Student: The target is a phage head-tail connector protein from Bacillota. Its sequence: MLSLDTVKEFLRIDHNEEDGYLSVLLLLAKELCENYLRISPLDDEKECIRQAQLLVISHFYERRDGTPVPSAVYRLLDAYRNEVF

The starting antibody Fv: VH: QVQLVQSGAEVKKPGSSVKVSCKASGGHARYYSIGWVRQAPGQGLEWVGSVDMDNGETNYARKFQGRVTITADKSSNIAYMELTSLRFEDTAVYYCARHPGTVKTPGRPYVGFQMEVWGQGTTVTVSS VL: QSALTQPPSASGSPGQSVTISCTGTYNDVRFRYSVSWYQQHAGKVPKLMIFEVNLRPSGVPDRFSGSKSGNTASLTVSGLQAEDEADYYCSSELSDSYTSVFGGGTKLTVL

Backbone model:
């Protein structure tokens, strides 16, 4: 599972005040990727899966205005799907 | 550092209403909710409801629906809880607390309910 | 509140471990990832000790740990100290309503 410390490093967060919110975003990113791939649990050792989750988290960290998740998320997940399946 | 400061103690008669304020200051969080939790003398914690400080969306415990209104003033970072038709059983300390906000997706909403930062409490006494 | 059941009391001697349970009723509560535990000393405001079953906020000692199995969450306090004497509450999300609920509380006594 992607760690909170990895998320904070990616977002360049140096405090603990948002750890709860980031944990909500971690759950969201995990479920989004699992549902898209129809896989549970995720292969969190694969870099494309890790990067896809980080992009989802970054997106919702910056905005809650209904803007769609970046298409790069799905391209990373598709690259995993083509490699494994 | 996030701090929550609540309005002062209230003494109210049965049948009246009370409105408690909770001002949030400091901290780094962009999205959060203010939840309300009460504790009657010698009793446990009881969740009342919450409001999203960004968009004003609310959720209420079933027990309080119809008597509670929770609101947010986004510009001042103040949340309010109003409880109407007060009864002797509403005598309690009312806490506000910050919890993670809601993230909506086409699938489902994601909400953290953990109360991370607490106000000092507001004592409401319902007495004849 | 019968949705989350805690024992009314627990006790242990200094240095020992104590486990407090929190059980959801089958029809009222479904645990997800969002079980939290709060410590409340007499006359004080509650403090978050554990969230999302087993995560510790910054500043909470690692002798406080959480776990979950089925419909039961557990808070374990190891290396028990006198200052651990307090009331402890679990909390969880109620399924389908996006609302929260607290357990009835457990008074922990350090002997």
């Amino acid at each position: 599972m992607l760690s909170l410390d990895t998320v904070k490093e990616f977002l360049r967060i140096d405090h603990n005040e948002e750890d709860g919110y980031l944990s909500v975003l971690l759950l969201l990113a995990k479920e989004l990727c699992e549902n898209y791939l129809r896989i549970s649990p995720l292969d969190d050792e694969k870099e494309c899966i890790r990067q896809a989750q980080l992009l989802v988290i970054s997106h919702f960290y910056e905005r809650r205005d209904g803007t769609p998740v970046p298409s790069a998320v799905y391209r990373l997940l598709d690259a995993y799907r083509n490699e494994v399946f | 550092q996030v701090q929550l400061v609540q309005s002062g103690a209230e003494v109210k008669k049965p049948g009246s209403s009370v409105k408690v304020s909770c001002k949030a200051s400091g901290g780094h969080a962009r999205y959060y909710s203010i939840g309300w939790v009460r504790q009657a003398p010698g009793q446990g914690l009881e969740w009342v409801g919450s409001v999203d400080m960004d968009n004003g969306e609310t959720n209420y415990a079933r027990k309080f629906q119809g008597r509670v209104t929770i609101t947010a003033d986004k510009s001042s970072n103040i949340a309010y809880m109003e409880l109407t038709s007060l009864r002797f059983e509403d005598t309690a300390v009312y806490y506000c607390a910050r919890h993670p906000g809601t993230v909506k997706t086409p699938g489902r909403p994601y909400v953290g309910f953990q109360m991370e930062v607490w106000g000092q409490g507001t004592t409401v006494t319902v007495s004849s | 509140q019968s949705a989350l059941t805690q024992p009314p009391s627990a006790s242990g001697s200094p240095g020992q471990s104590v486990t407090i349970s929190c059980t959801g009723t089958y029809n009222d509560v479904r645990f997800r990832y969002s079980v939290s535990w709060y410590q409340q000393h007499a006359g004080k405001v509650p403090k978050l000790m554990i969230f999302e079953v087993n995560l510790r906020p910054s500043g909470v000692p690692d002798r406080f740990s959480g776990s979950k199995s089925g419909n039961t969450a557990s808070l374990t306090v190891s290396g028990l100290q006198a200052e651990d004497e307090a009331d402890y509450y679990c909390s969880s999300e109620l399924s389908d309503s996006y609302t929260s609920v607290f357990g009835g509380g457990t008074k922990l006594t350090v002997l």

Where is the site?

Tutor: It spans a largely helical surface and neighbouring loops. All structures and outcomes here are computed, with no experimental backing. Numbering is sequential along each chain; HC and LC mark the antibody's heavy and light chains, and unmarked residues are the target's.

Student: HC E116 hydrogen-bonds to the G20 backbone. Should I prioritize HC E116M?

Tutor: No particular reason; predicted binding is about unchanged, so the start remains the running best. Methionine rests against D19, while HC Q114 bonds to G20 and S23, perhaps compensating.

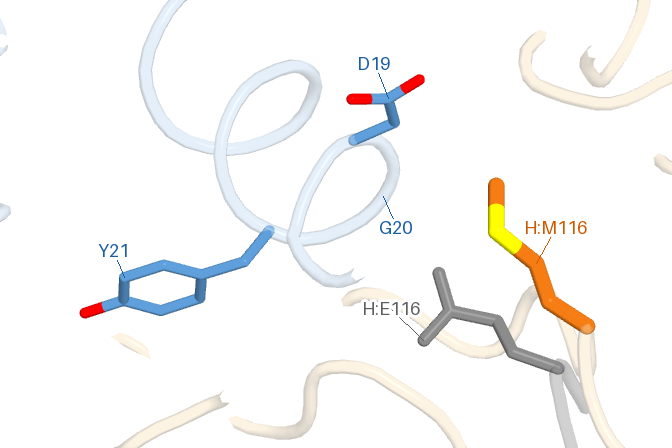
HC E116M near D19, G20 and Y21, with the old side chain gray, the new orange and target residues blue. Dashes in these pictures mark polar contacts in a single prediction; the text goes by what most predictions agree on, which may be fewer bonds.

Student: LC E52 lies against S23. With LC E52T, does binding drop?

Tutor: No, predicted binding climbs, and this becomes the running best. Threonine keeps the contact and adds a hydrogen bond to S23, suggesting that its short hydroxyl side chain fits better there.

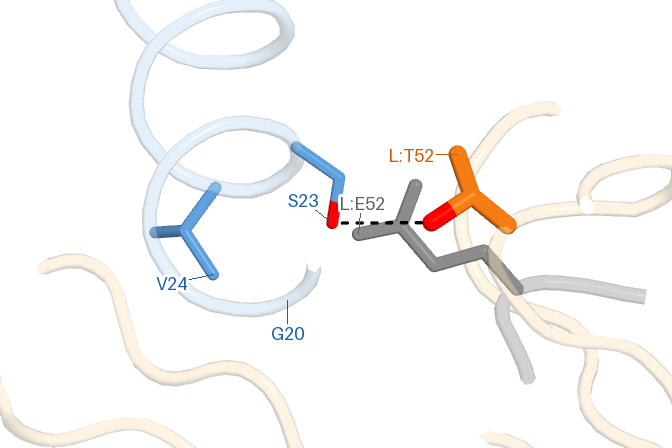
LC E52T beside G20, S23 and V24.

Student: HC R30 contacts E18 and Y61, HC T102's backbone bonds to R64, LC L55 touches L4, and LC R32 has no steady partner. Does combining HC R30Y, HC T102Q, LC R32G and LC L55I reduce the hold?

Tutor: Yes, the modelled hold is reduced. Tyrosine only grazes E18, losing arginine's salt bridge there and its bond to Y61. The other positions keep their roles, so that loss is plausibly responsible, though not isolated.

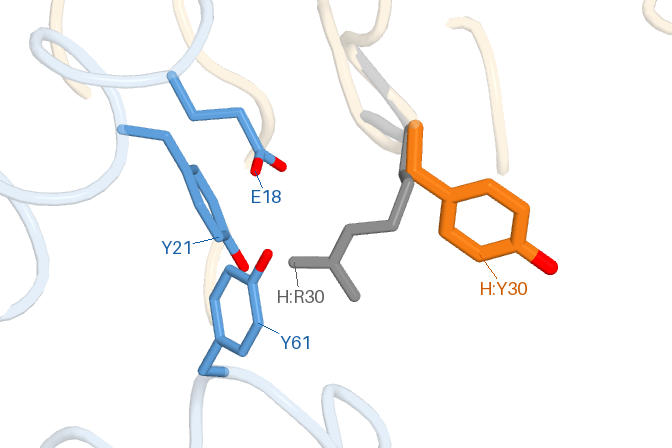
HC R30Y with E18, Y21 and Y61.

Student: HC G27 skims E17, and HC D52 forms a salt bridge with R64. Good or bad: HC G27L, HC R30M, HC D52Q and LC R32L?

Tutor: Bad, by a large predicted margin. Methionine just brushes R64, and the other three have no stable contacts. Salt bridges to E18 and R64 vanish, including HC D54's. Lost charge pairing probably matters, but no single mutation can be blamed.

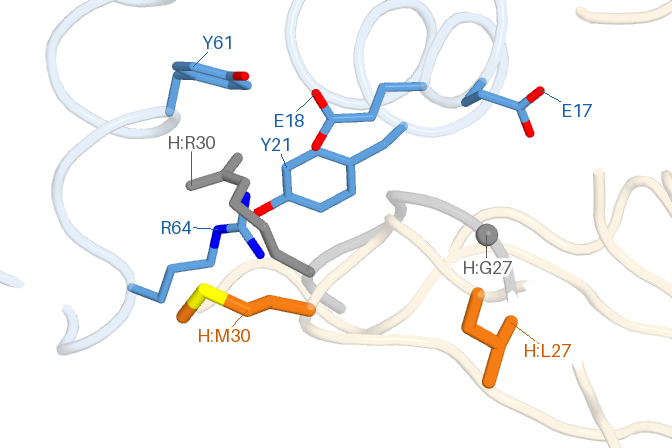
HC R30M and HC G27L near E17, E18, Y61 and R64.

Student: HC V103 nestles among Y21, L25, L28 and F60, and HC T105 meets the last two. HC R98 grazes E17; LC Y33 touches M1, L27 and K30. Is it correct that HC R98S, HC V103F, HC T105Y and LC Y33F together outperform the running best?

Tutor: No, this candidate is predicted to underperform badly. Both new HC aromatics still reach L28 and F60, but HC S98 and LC F33 lack steady contacts, and HC Y110 leaves L27. Extra bulk may disturb a close fit.

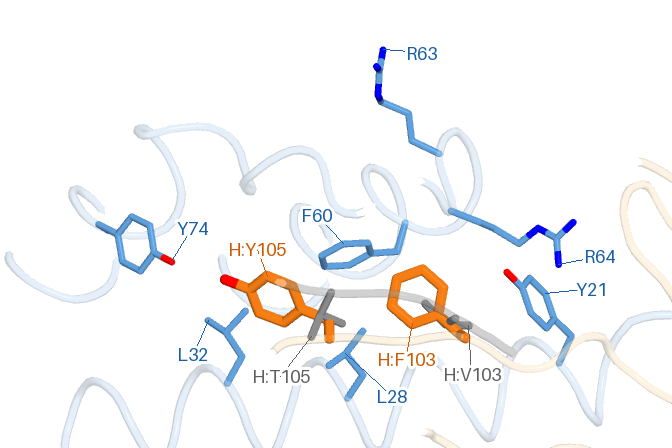
HC V103F and HC T105Y among Y21, L28, L32 and F60.

Student: HC Y110 lies against L27, L28 and E31, hydrogen-bonding to E31. Does HC Y110F push affinity up or down?

Tutor: Neither direction, the predictions suggest, so it is not kept. Phenylalanine retains all three neighbours, implying that the hydroxyl is dispensable.

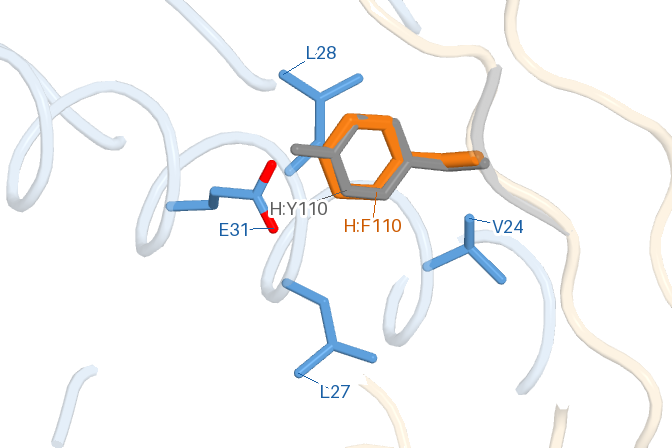
HC Y110F against V24, L27, L28 and E31.

Student: LC L55 leans on L4. Is LC L55F worth prioritizing?

Tutor: Not particularly; expected binding is similar, and leucine stays. The ring also reaches S23 and L26, without evident benefit.

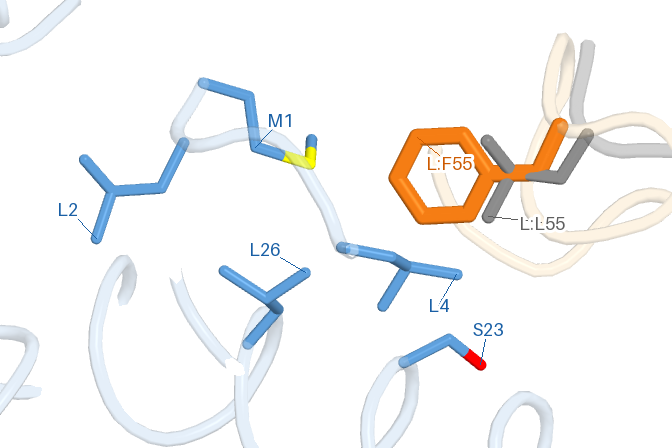
LC L55F near L4, S23 and L26.

Student: HC T102 hydrogen-bonds to R64. Judge HC T102W: does binding drop?

Tutor: No, computed binding holds steady, and threonine stays. The bond survives, presumably because it uses the antibody's backbone rather than the side chain.

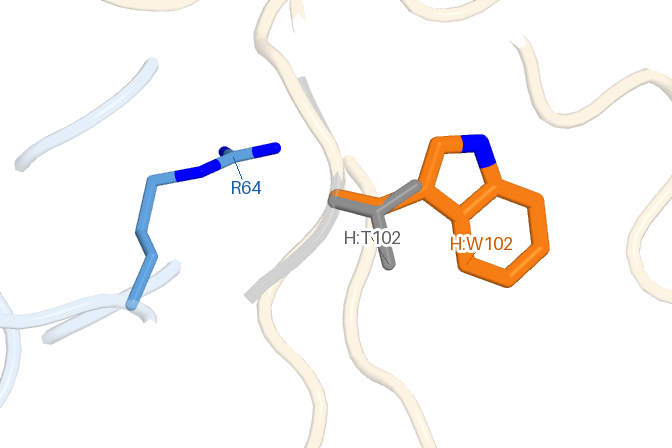
HC T102W beside R64.

Student: HC K104 only brushes F60, R64 and G66. Does HC K104A loosen the hold?

Tutor: Yes, the predicted hold weakens. Alanine brushes the same residues, so the contacts don't explain this.

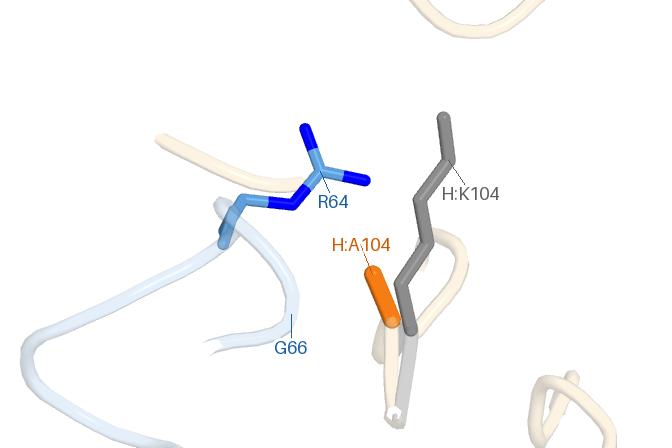
HC K104A near R64 and G66.

Student: Back to HC Y110, on L27, L28 and E31. Good or bad: HC Y110E?

Tutor: Very bad for predicted binding. Glutamate finds no steady partner, the antibody shifts, and HC D54 and HC T102 release R64. A negative charge probably suits neither the leucines nor acidic E31.

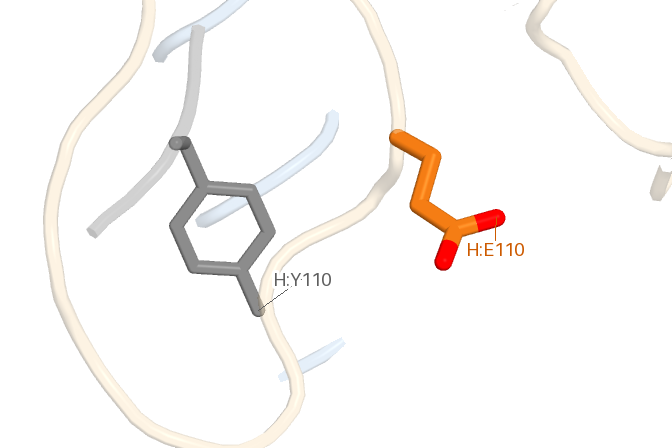
HC Y110E, with the old binder laid onto the new pose and no target residue close enough to draw.

Student: LC S58 sits against N16. Is it correct that LC S58T beats the running best?

Tutor: No, predicted performance is on par, so serine stays. Threonine hydrogen-bonds to N16, but contacts with S23 and L4 lapse elsewhere, possibly cancelling the gain.

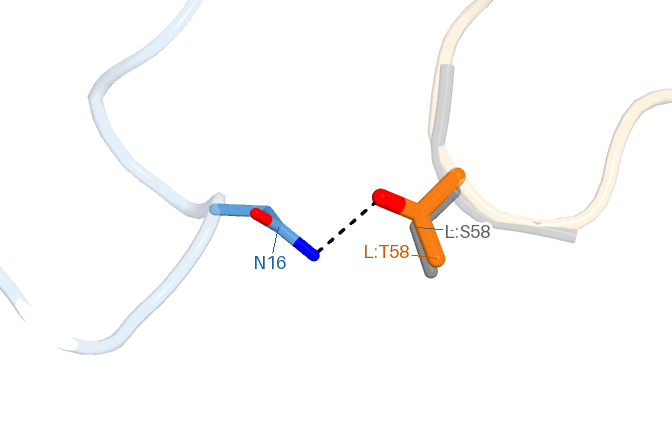
LC S58T beside N16.

Student: HC Y31 and HC T102 contact R64, while HC T105 and HC Y110 share L28. Do HC Y31E, HC T102I, HC T105N and HC Y110K push affinity up or down?

Tutor: Far down, as predicted. No reliable bound arrangement emerges, so new contacts can't be read. Losing the ring at HC 110 may contribute, as with glutamate, but the other mutations could too.

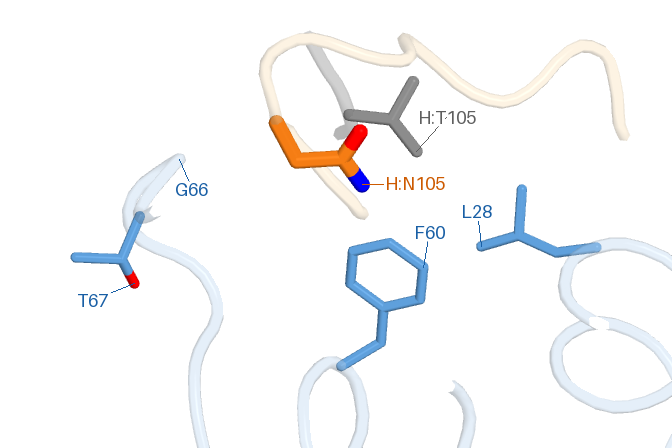
HC T105N near L28, F60, G66 and T67.

Student: HC G101 skims Y21 and R64, HC Y110 covers L27, L28 and E31, and HC G107 and LC P57 lack steady contacts. Should I prioritize HC G101I, HC G107F, HC Y110F and LC P57N together?

Tutor: Yes; predicted binding rises, and all four enter the running best. HC I101 presses against Y21 and R64, HC F107 meets E31, HC F110 keeps its neighbours, and LC N57 remains unengaged. Since HC Y110F alone is neutral, filling space beside the former glycines is the likeliest explanation, though neither replacement is isolated.

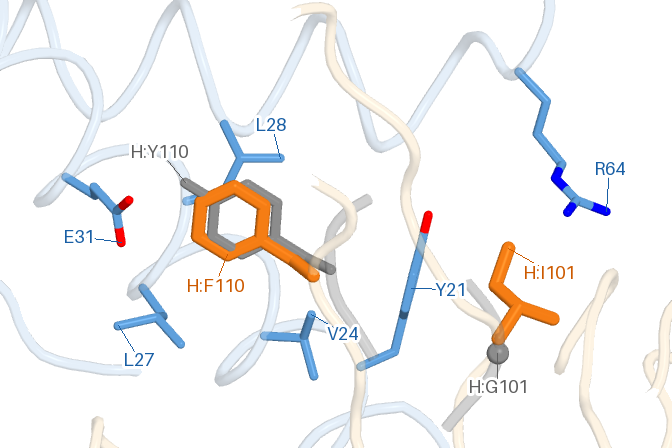
HC Y110F and HC G101I with Y21, L27, L28, E31 and R64.

Student: HC D52 pairs with R64, HC R98 grazes E17, LC T52 bonds to S23, and LC L55 touches L4. With HC D52G, HC R98Y, LC T52S and LC L55V, does binding drop?

Tutor: Yes, predicted binding drops sharply, leaving no trustworthy placement to inspect. Both candidates that remove HC D52 fare very poorly, which hints that its salt bridge matters, although both carry other mutations.

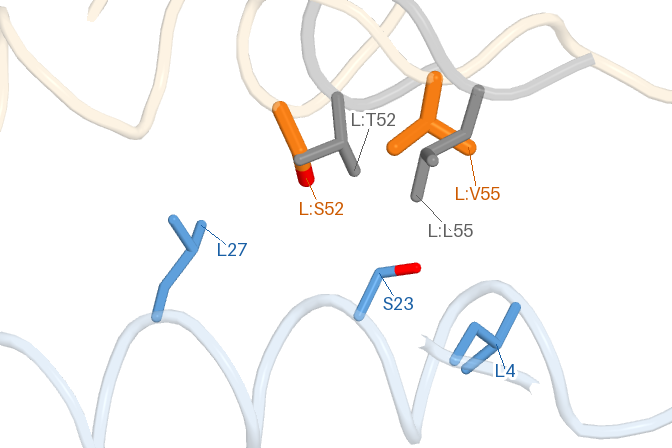
LC T52S and LC L55V near L4, S23 and L27.

Student: HC E116 still bonds to the G20 backbone. On this running best, does HC E116M reduce the hold?

Tutor: No, the modelled hold becomes firmer, and the mutation is kept. Methionine lightly touches N16, D19 and G20, while HC V2 now meets E17. These contacts hardly explain the gain; since the same mutation is neutral in the starting design, its value apparently depends on the intervening changes.

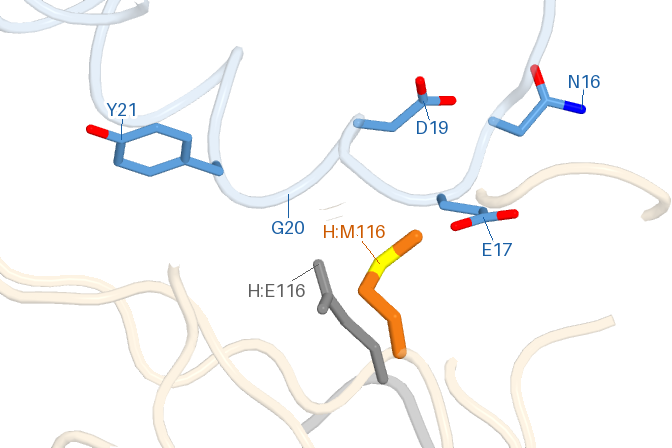
HC E116M near N16, E17, D19 and G20.

Student: Which design is best overall?

Tutor: That last candidate, predicted to bind far better than the start, with a confidently modelled interface. It carries HC G101I, HC G107F, HC Y110F, HC E116M, LC E52T and LC P57N.

Its sequence: VH: QVQLVQSGAEVKKPGSSVKVSCKASGGHARYYSIGWVRQAPGQGLEWVGSVDMDNGETNYARKFQGRVTITADKSSNIAYMELTSLRFEDTAVYYCARHPITVKTPFRPFVGFQMMVWGQGTTVTVSS VL: QSALTQPPSASGSPGQSVTISCTGTYNDVRFRYSVSWYQQHAGKVPKLMIFTVNLRNSGVPDRFSGSKSGNTASLTVSGLQAEDEADYYCSSELSDSYTSVFGGGTKLTVL

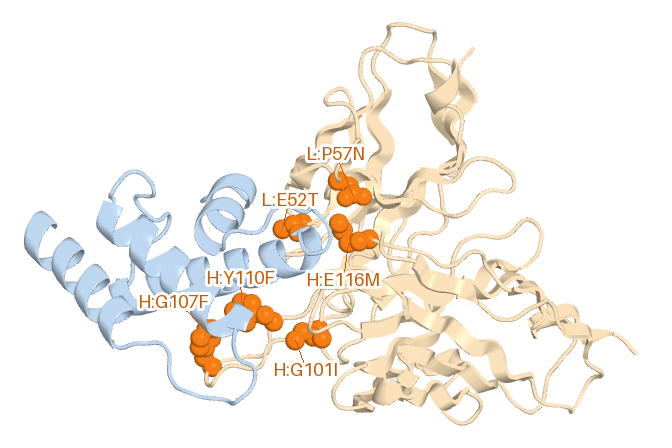
The final complex, with the target pale blue, the binder pale orange and changed side chains as orange spheres.

Student: So what does this target want?

Tutor: The predictions favor a largely hydrophobic HC CDR3 surface over Y21, L25, L27, L28, L32 and F60: isoleucine at HC 101, compact valine and threonine at HC 103 and 105, and aromatic rings at HC 107 and 110. With those in place, methionine suits HC 116.

Around that patch, they favor complementary polar groups: HC D52 and HC D54 facing R64, HC R108 facing E31, and LC T52 and HC Q114 bonding to S23.

They argue against glutamate at HC 110 and alanine in place of HC K104. Less certainly, because those mutations come in groups, they disfavor replacing HC R30 or HC D52, and putting bulky rings at HC 103 and 105.